A lysine stands on a strand of this binding site, a positive charge among leucines and acidic side chains. It belongs to the target, a fatty acid kinase subunit A-like middle domain-containing protein from Bacillota.

Target sequence, possibly a single domain: MLEFKYDTQLLIEGEDLDEDVISRYFTENFKGDCLLAVGDEELIKIHFHTNEPWKVLEYCATLGEIYDIVVEDMDRQSRGLKG

Starting minibinder, 65 residues: MSPEELRQILKRYMHEVIRIGREQGKSRREIAELLNELWDLKERNPPKTPEEAIALFDGFLESIR

The predicted pose of the binder on its target:
Amino acid sequence: MLEFKYDTQLLIEGEDLDEDVISRYFTENFKGDCLLAVGDEELIKIHFHTNEPWKVLEYCATLGEIYDIVVEDMDRQSRGLKG
Amino acid sequence: MSPEELRQILKRYMHEVIRIGREQGKSRREIAELLNELWDLKERNPPKTPEEAIALFDGFLESIR
């Protein structure tokens, strides 16, 4: 049993993106771990472990165009199943 | 090395990939692909020490210069 089972990854393309603002929002508003939010004002790469990936996707979609979206269930993978 | 330490090293190198890509005139899509390649490199070759991480990621930077 993993505390946060969804490995959530995506790219955000937009304008005036700020990785520190985004990182703080994740920390303050989402339960999760292993946060990586890296980029510049036009492009951000996100990696995050959470049980509520839909909330992450919703927030990120307000910032710009999101793509290369991957959500994988690591608990299922640890059982030899497709996640 | 802790997973958090690896993430901080990786973050520094992802910023370098972006800087190099912009210097080379690469598009946002091309830079995004480079970031994904760096991530995949780390997944296939998980470094165990900060020194290994630096060497691995330096090699990636040299390969795109």

That lysine is target K45, and the binder meets the surface around it with helices 1 and 2. Every structure and outcome here is a computed prediction, untested by experiment. Each variant is built on and compared with the baseline, the best design so far, and substitutions always name binder residues.

Problem: R7I replaces a helix 1 arginine resting on target C34, and A32M a helix 2 alanine against target L11 and L43. We need a binder at least as good as the baseline. Is this variant predicted to clear that bar?

Solution: No, it is predicted to fall short. Binder I7 adds target L36, and M32 keeps both leucines. Binder E4 gains a hydrogen bond to the target backbone but approaches the like charge of target D33, a possible cost. Neither substitution can be blamed alone.

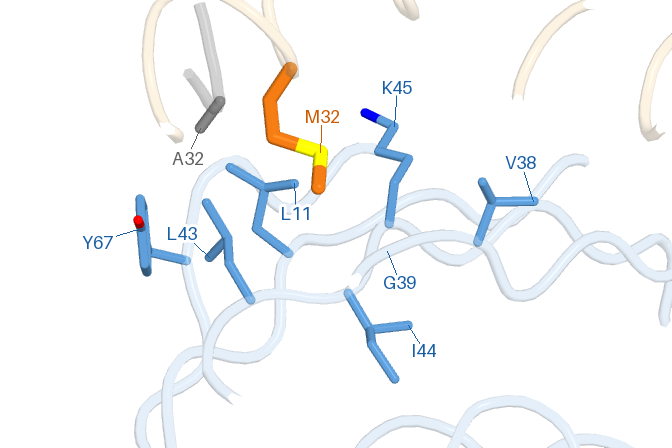
A32M near target L11, L43 and K45, with the old side chain gray, the new one orange and target residues blue. Here and below, any dashes link polar atoms that lie close in one sampled model; the description keeps to bonds found in a majority of the models.

Problem: N36H changes a helix 2 asparagine that hydrogen-bonds to target K45 and D68. Does this variant retain less predicted affinity than the baseline?

Solution: Yes, it is predicted to retain less. Histidine keeps the bond to target D68 but loses K45. The amide, which both donates and accepts hydrogen bonds, seems better shaped to bridge these opposite charges.

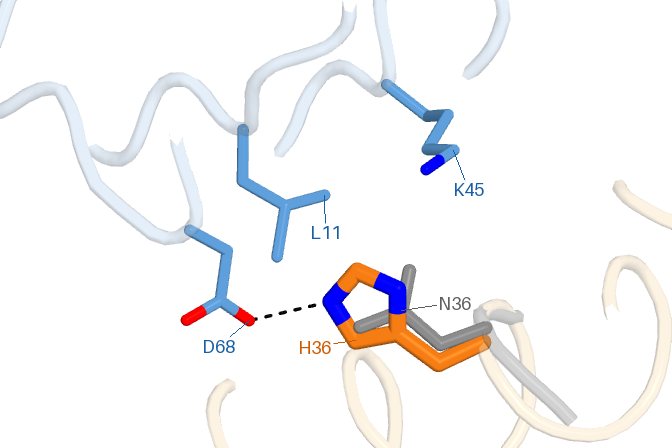
N36H beside target L11, K45 and D68.

Problem: I18P replaces a helix 1 isoleucine lying over target G39. Is it predicted to be a gain-of-affinity substitution?

Solution: No, it reduces predicted affinity. Proline gives up target G39 and only grazes D40. It also lacks the backbone hydrogen that helps hold a helix together, so both packing and helix stability may suffer.

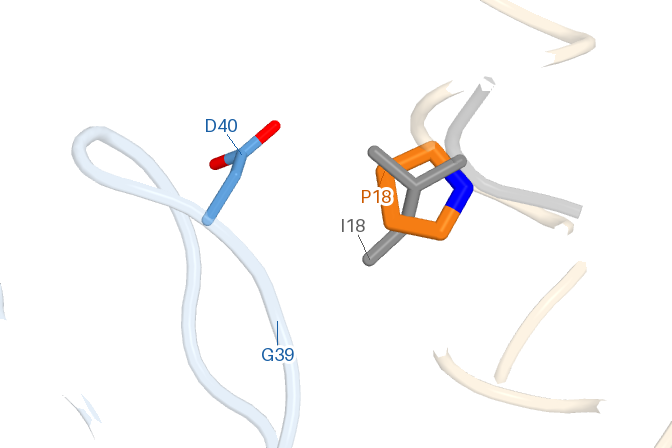
I18P with target G39 and D40.

Problem: R7K changes the helix 1 arginine on target C34, while I31V shortens a helix 2 isoleucine against target L43. Statement: this pair would impair modelled recognition of the target. True?

Solution: Not true; modelled recognition stays about steady, and the baseline stands. Binder K7 touches target L36 and hydrogen-bonds to the backbone of target L35, while binder V31 still meets target L43. Both substitutions conserve side-chain character, which probably explains the tolerance.

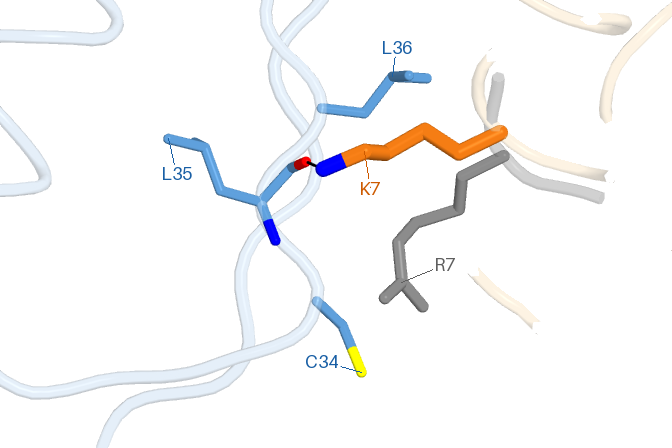
R7K alongside target C34, L35 and L36.

Problem: Binder L35, on helix 2, only brushes target L43 and K45. Suppose L35S is introduced. What happens to predicted binding?

Solution: It is predicted to weaken greatly. The variant cannot be placed reliably on the target, so its contacts offer no explanation. Perhaps the leucine supports the binder's own helix packing in a way that small, polar serine cannot.

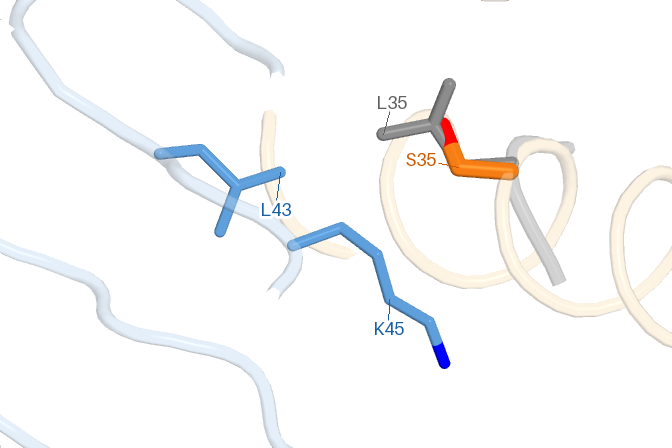
L35S shown with target L43 and K45.

Problem: R22K changes a helix 1 arginine salt-bridged to target D40 and E42, and A32M enlarges the helix 2 alanine on target L11 and L43. Is the pair favourable or unfavourable for predicted binding?

Solution: Unfavourable, by prediction. Binder K22 bridges only to target D40, while binder M32 keeps both leucines and reaches target K45. Methionine may crowd this spot, but this variant alone cannot separate the two substitutions.

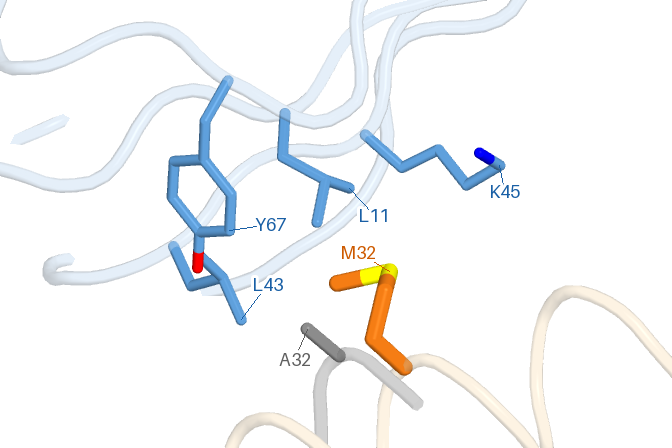
A32M among target L11, L43, K45 and Y67.

Problem: W39F replaces a helix 2 tryptophan that sits against target L36 and H47. Is this variant expected to be at least as good as the baseline?

Solution: Yes, it is expected to surpass it, and W39F is carried forward. Phenylalanine keeps both partners and adds target K45. Elsewhere, binder R28 forms a salt bridge with target E13, and binder R7 takes over from M14 on target L36. The smaller nonpolar ring probably fits this patch more comfortably.

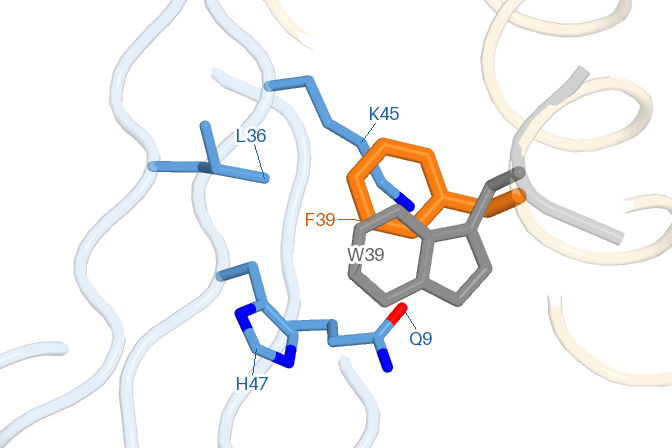
W39F facing target Q9, L36, K45 and H47.

Problem: R22K now comes alone, replacing the helix 1 arginine paired with target D40 and E42. Does this variant retain less computed affinity than the baseline?

Solution: No, it is computed to hold more, and R22K joins the baseline. Lysine keeps only the bridge to target D40, so the contacts do not explain the gain. The result casts suspicion on A32M in the earlier pairing, although the baseline has since changed.

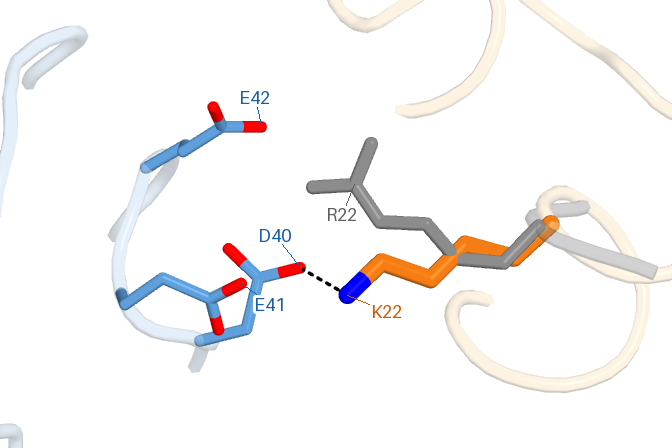
R22K next to target D40, E41 and E42.

Problem: I18Y puts an aromatic ring in place of the helix 1 isoleucine over target G39. Does it bring a gain in predicted affinity?

Solution: No, predicted affinity drops sharply. Tyrosine touches target G39 and D40 and hydrogen-bonds to the latter. However, binder K11 loses target E19 and V38, and binder I31 loses target L43. The bulky ring may lever other parts of the interface out of place.

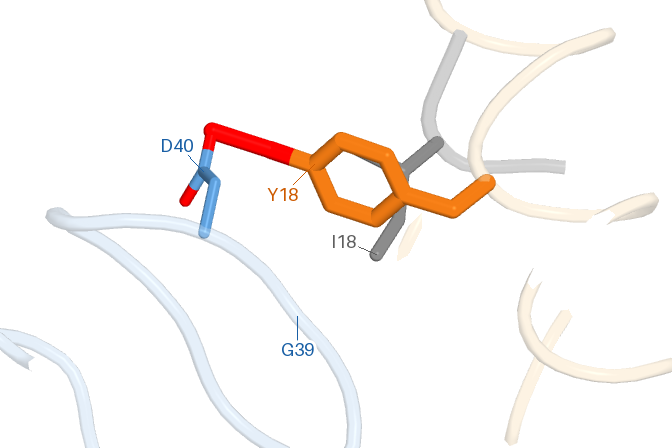
I18Y near target G39 and D40.

Problem: R7M removes the charge from the helix 1 arginine that now contacts target C34 and L36. Statement: it would impair predicted recognition. True?

Solution: Not true; predicted recognition holds roughly steady, and the baseline is kept. Methionine retains both partners and adds target H47. This suggests that the position needs no positive charge and profits little from extra packing.

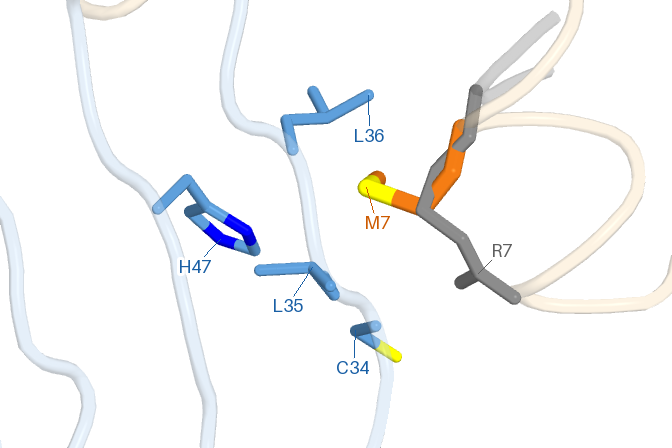
R7M with target C34, L35, L36 and H47.

Problem: Suppose I18R replaces the helix 1 isoleucine on target G39, and L35I the helix 2 leucine that skims target L43 and K45. What would happen to modelled binding?

Solution: Modelled binding would be far weaker. Binder R18 forms salt bridges with target D40 and E42, and binder I35 lightly touches target L11 and L43. The whole binder shifts, and its H15 loses the hydrogen bond to target E19. The long arginine may drive that movement, though L35I could contribute.

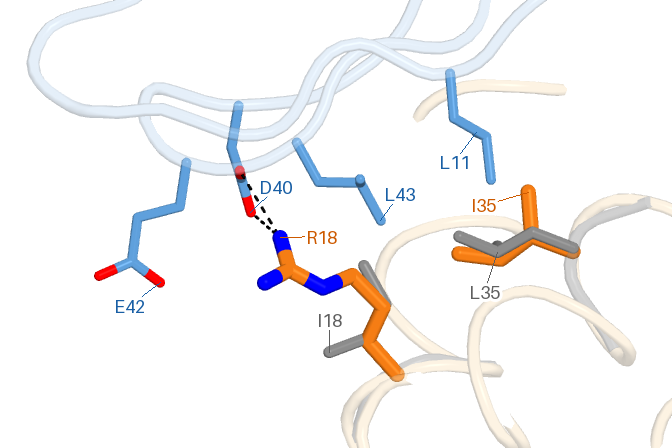
I18R and L35I near target L11, D40, E42 and L43, with the old binder laid onto the new pose.

Problem: On helix 2, R28Y replaces an arginine that bridges to target E13 and leans on E42, while N36D replaces the asparagine bonded to target K45 and D68. Is this pair predicted to be favourable or unfavourable?

Solution: It is predicted to be strongly unfavourable. Binder Y28 lies against target E13, E42 and L43, hydrogen-bonding to E42. Binder D36 makes a salt bridge with target K45 but brings negative charge close to target D68. That repulsion is a plausible cause, though neither substitution is tested alone.

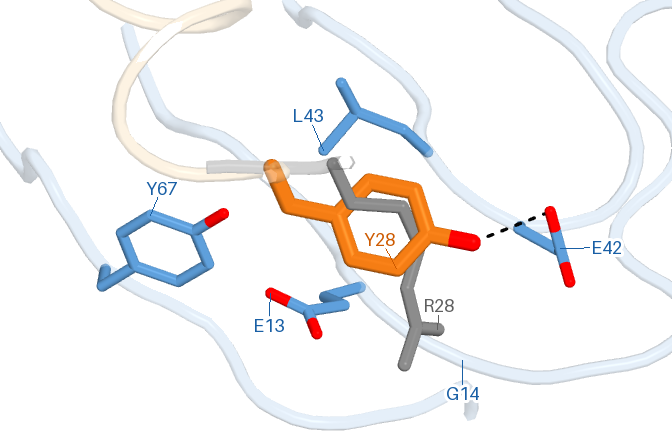
R28Y among target E13, E42, L43 and Y67.

Problem: F39Y adds a hydroxyl to the helix 2 ring touching target L36, K45 and H47. With the baseline as the bar, is this variant predicted to clear it?

Solution: No, the prediction falls short. Tyrosine keeps target L36 and H47 but misses K45, just as tryptophan does. A ring larger and more polar than phenylalanine seems to settle less well here.

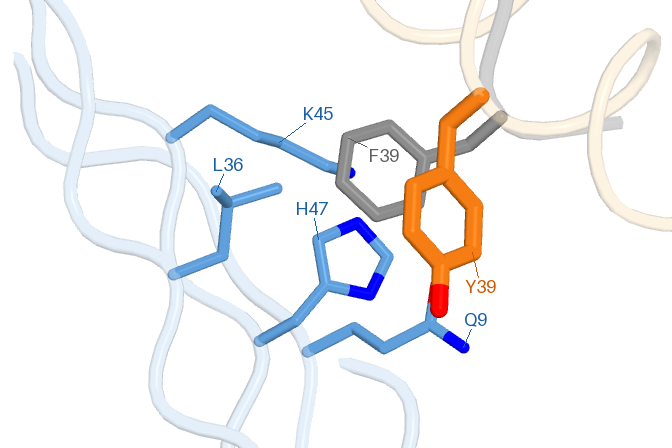
F39Y beside target Q9, L36, K45 and H47.

Problem: M14Q changes a helix 1 methionine that lies against target V38 and K45. Does this variant retain less predicted affinity than the baseline?

Solution: Yes, it is predicted to retain far less. Glutamine keeps only target V38, while binder L10 loses target L36 and binder F39 loses target K45. The two side chains are similar in length, so the likely cost is burying a polar amide against a greasy surface.

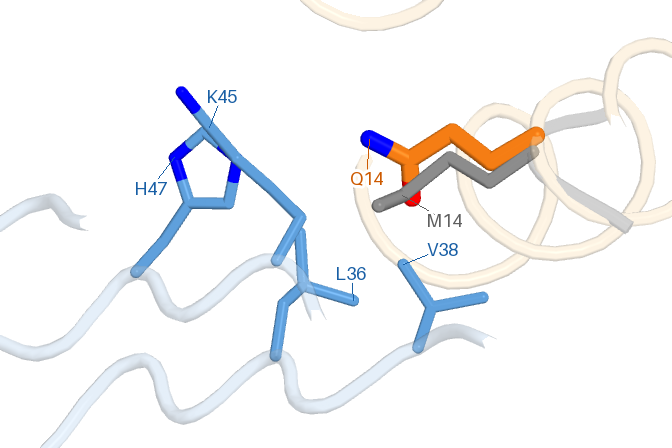
M14Q facing target L36, V38, K45 and H47.

Problem: F39S removes the helix 2 ring from its place on target L36, K45 and H47. Is this a gain-of-affinity substitution in the prediction?

Solution: No, it lowers predicted affinity. Serine makes only glancing contact with target Q9 and K45. It probably offers too little nonpolar surface to stand in for the ring.

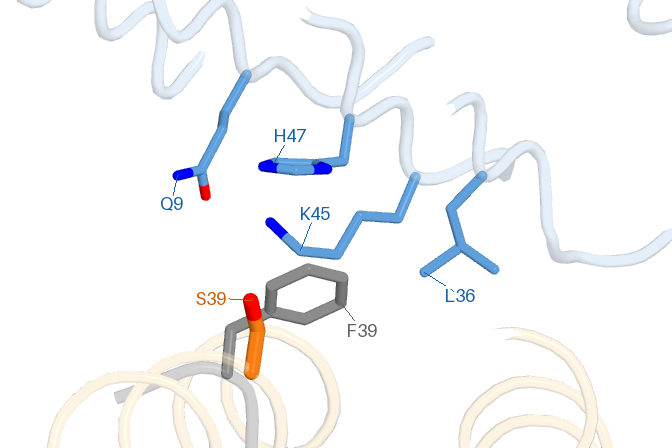
F39S with target Q9, L36, K45 and H47.

Problem: On helix 2, R28L replaces the arginine that bridges to target E13 and touches E42, and A32G trims the alanine against target L11, L43 and Y67. Statement: these substitutions would impair computed recognition. True?

Solution: Not true; computed recognition improves, and both enter the baseline. Binder L28 rests on both glutamates without a salt bridge, and binder G32 scarcely reaches the two leucines. Binder K22 now bridges to target E42, and binder L35 settles on target K45. Smaller side chains may let the helix seat better, but the credit belongs to the pair.

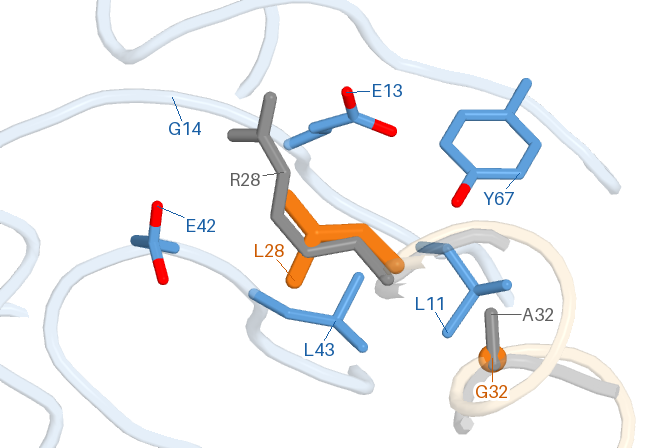
R28L and A32G near target L11, E13, E42, L43 and Y67.

Problem: Binder F39, on helix 2, now touches target Q9, L36, K45 and H47. Suppose F39T is introduced. What happens to predicted binding?

Solution: Little change is predicted, and phenylalanine stays. Threonine contacts only target K45, while binder E43 gains a hydrogen bond to target Q9 and nears the like charge of target D7. That bond and threonine's methyl group may offset the lost ring. The comparison with serine is imperfect because the baselines differ.

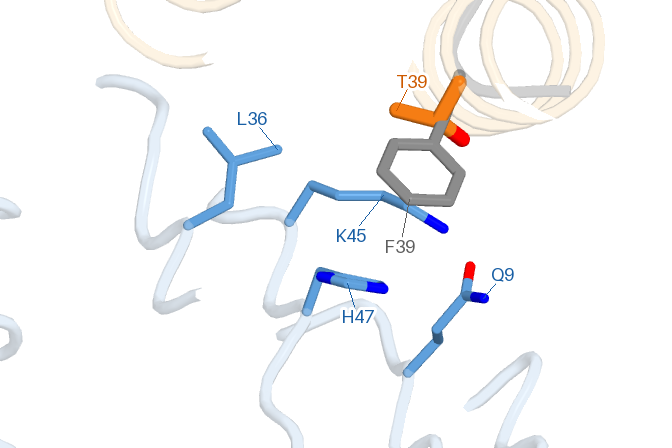
F39T alongside target Q9, L36, K45 and H47.

Problem: M14L replaces the helix 1 methionine, now resting on target L36 and V38. Is it favourable or unfavourable for predicted binding?

Solution: Neither; the prediction looks neutral, and methionine stays. Leucine keeps both partners, although binder L35 loses target K45. Set beside glutamine, this suggests that nonpolar character matters more here than exact shape.

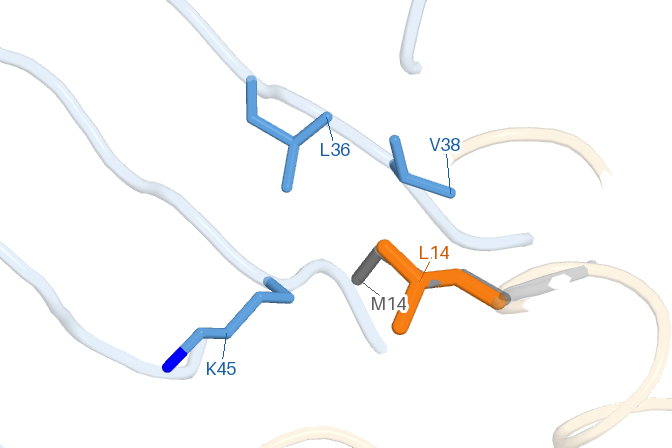
M14L next to target L36, V38 and K45.

Problem: On helix 1, K11M replaces a lysine that bridges to target E19 and touches V38, and M14Y replaces the methionine on target L36 and V38. Is this variant expected at least to match the baseline?

Solution: No, it is expected to fall short. Binder M11 keeps target V38 but loses the salt bridge. Binder Y14 adds target K45 and a hydrogen bond to target H47, while binder F39 loses target L36 and K45. The missing charge pair, crowding between the rings, or both could be responsible.

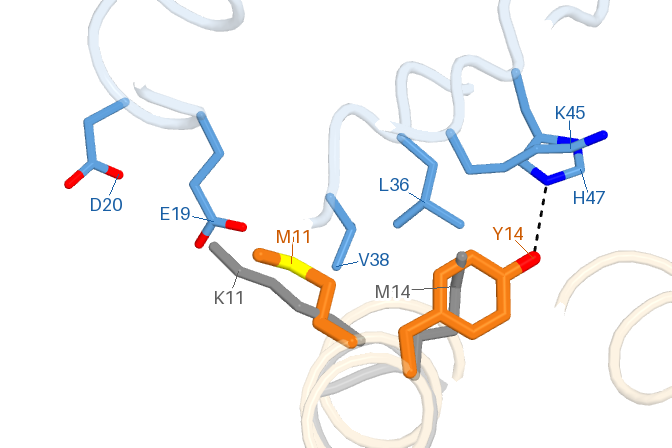
M14Y and K11M with target E19, L36, V38, K45 and H47.

The best design overall carries R22K, R28L, A32G and W39F. It is predicted to be far better than the start, and its interface is modelled with confidence.

Final sequence: MSPEELRQILKRYMHEVIRIGKEQGKSLREIGELLNELFDLKERNPPKTPEEAIALFDGFLESIR

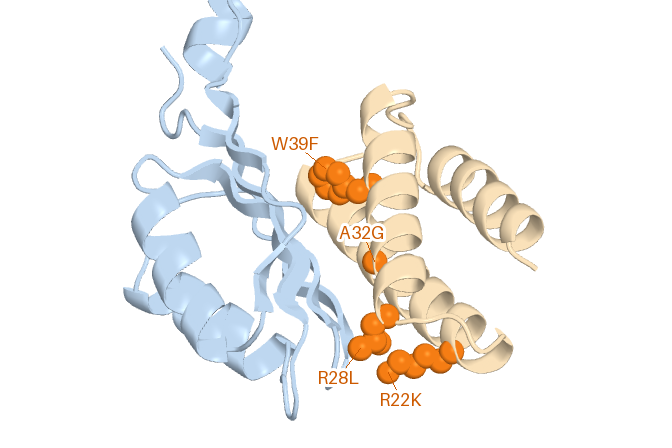
The whole final complex, with the target pale blue, the binder pale orange and side chains that differ from the start as orange spheres.

On binder helix 1, the predictions favour a medium-sized nonpolar side chain at 14, methionine or leucine, against target L36 and V38, and isoleucine at 18 over target G39. Polar contacts flank this patch: binder K11 and H15 meet target E19, and lysine is preferred to arginine at binder position 22, opposite target D40 and E42. Binder position 7 is more permissive.

On binder helix 2, they favour leucine at 28 together with glycine at 32, leucine at 35 despite its modest contact, and asparagine at 36 to link target K45 and D68. Binder position 31 appears to accept isoleucine or valine against target L43. At binder position 39, phenylalanine is preferred to tryptophan, tyrosine or serine, with threonine about equal in the final setting.

The predictions argue against glutamine at binder position 14, serine at 35, histidine at 36, and proline or a bulky side chain at 18. Paired substitutions also cast doubt on methionine at 32 and negative charge at 36. Overall, they favour side chains that fit without disturbing their neighbours over those that simply add a hydrogen bond or salt bridge.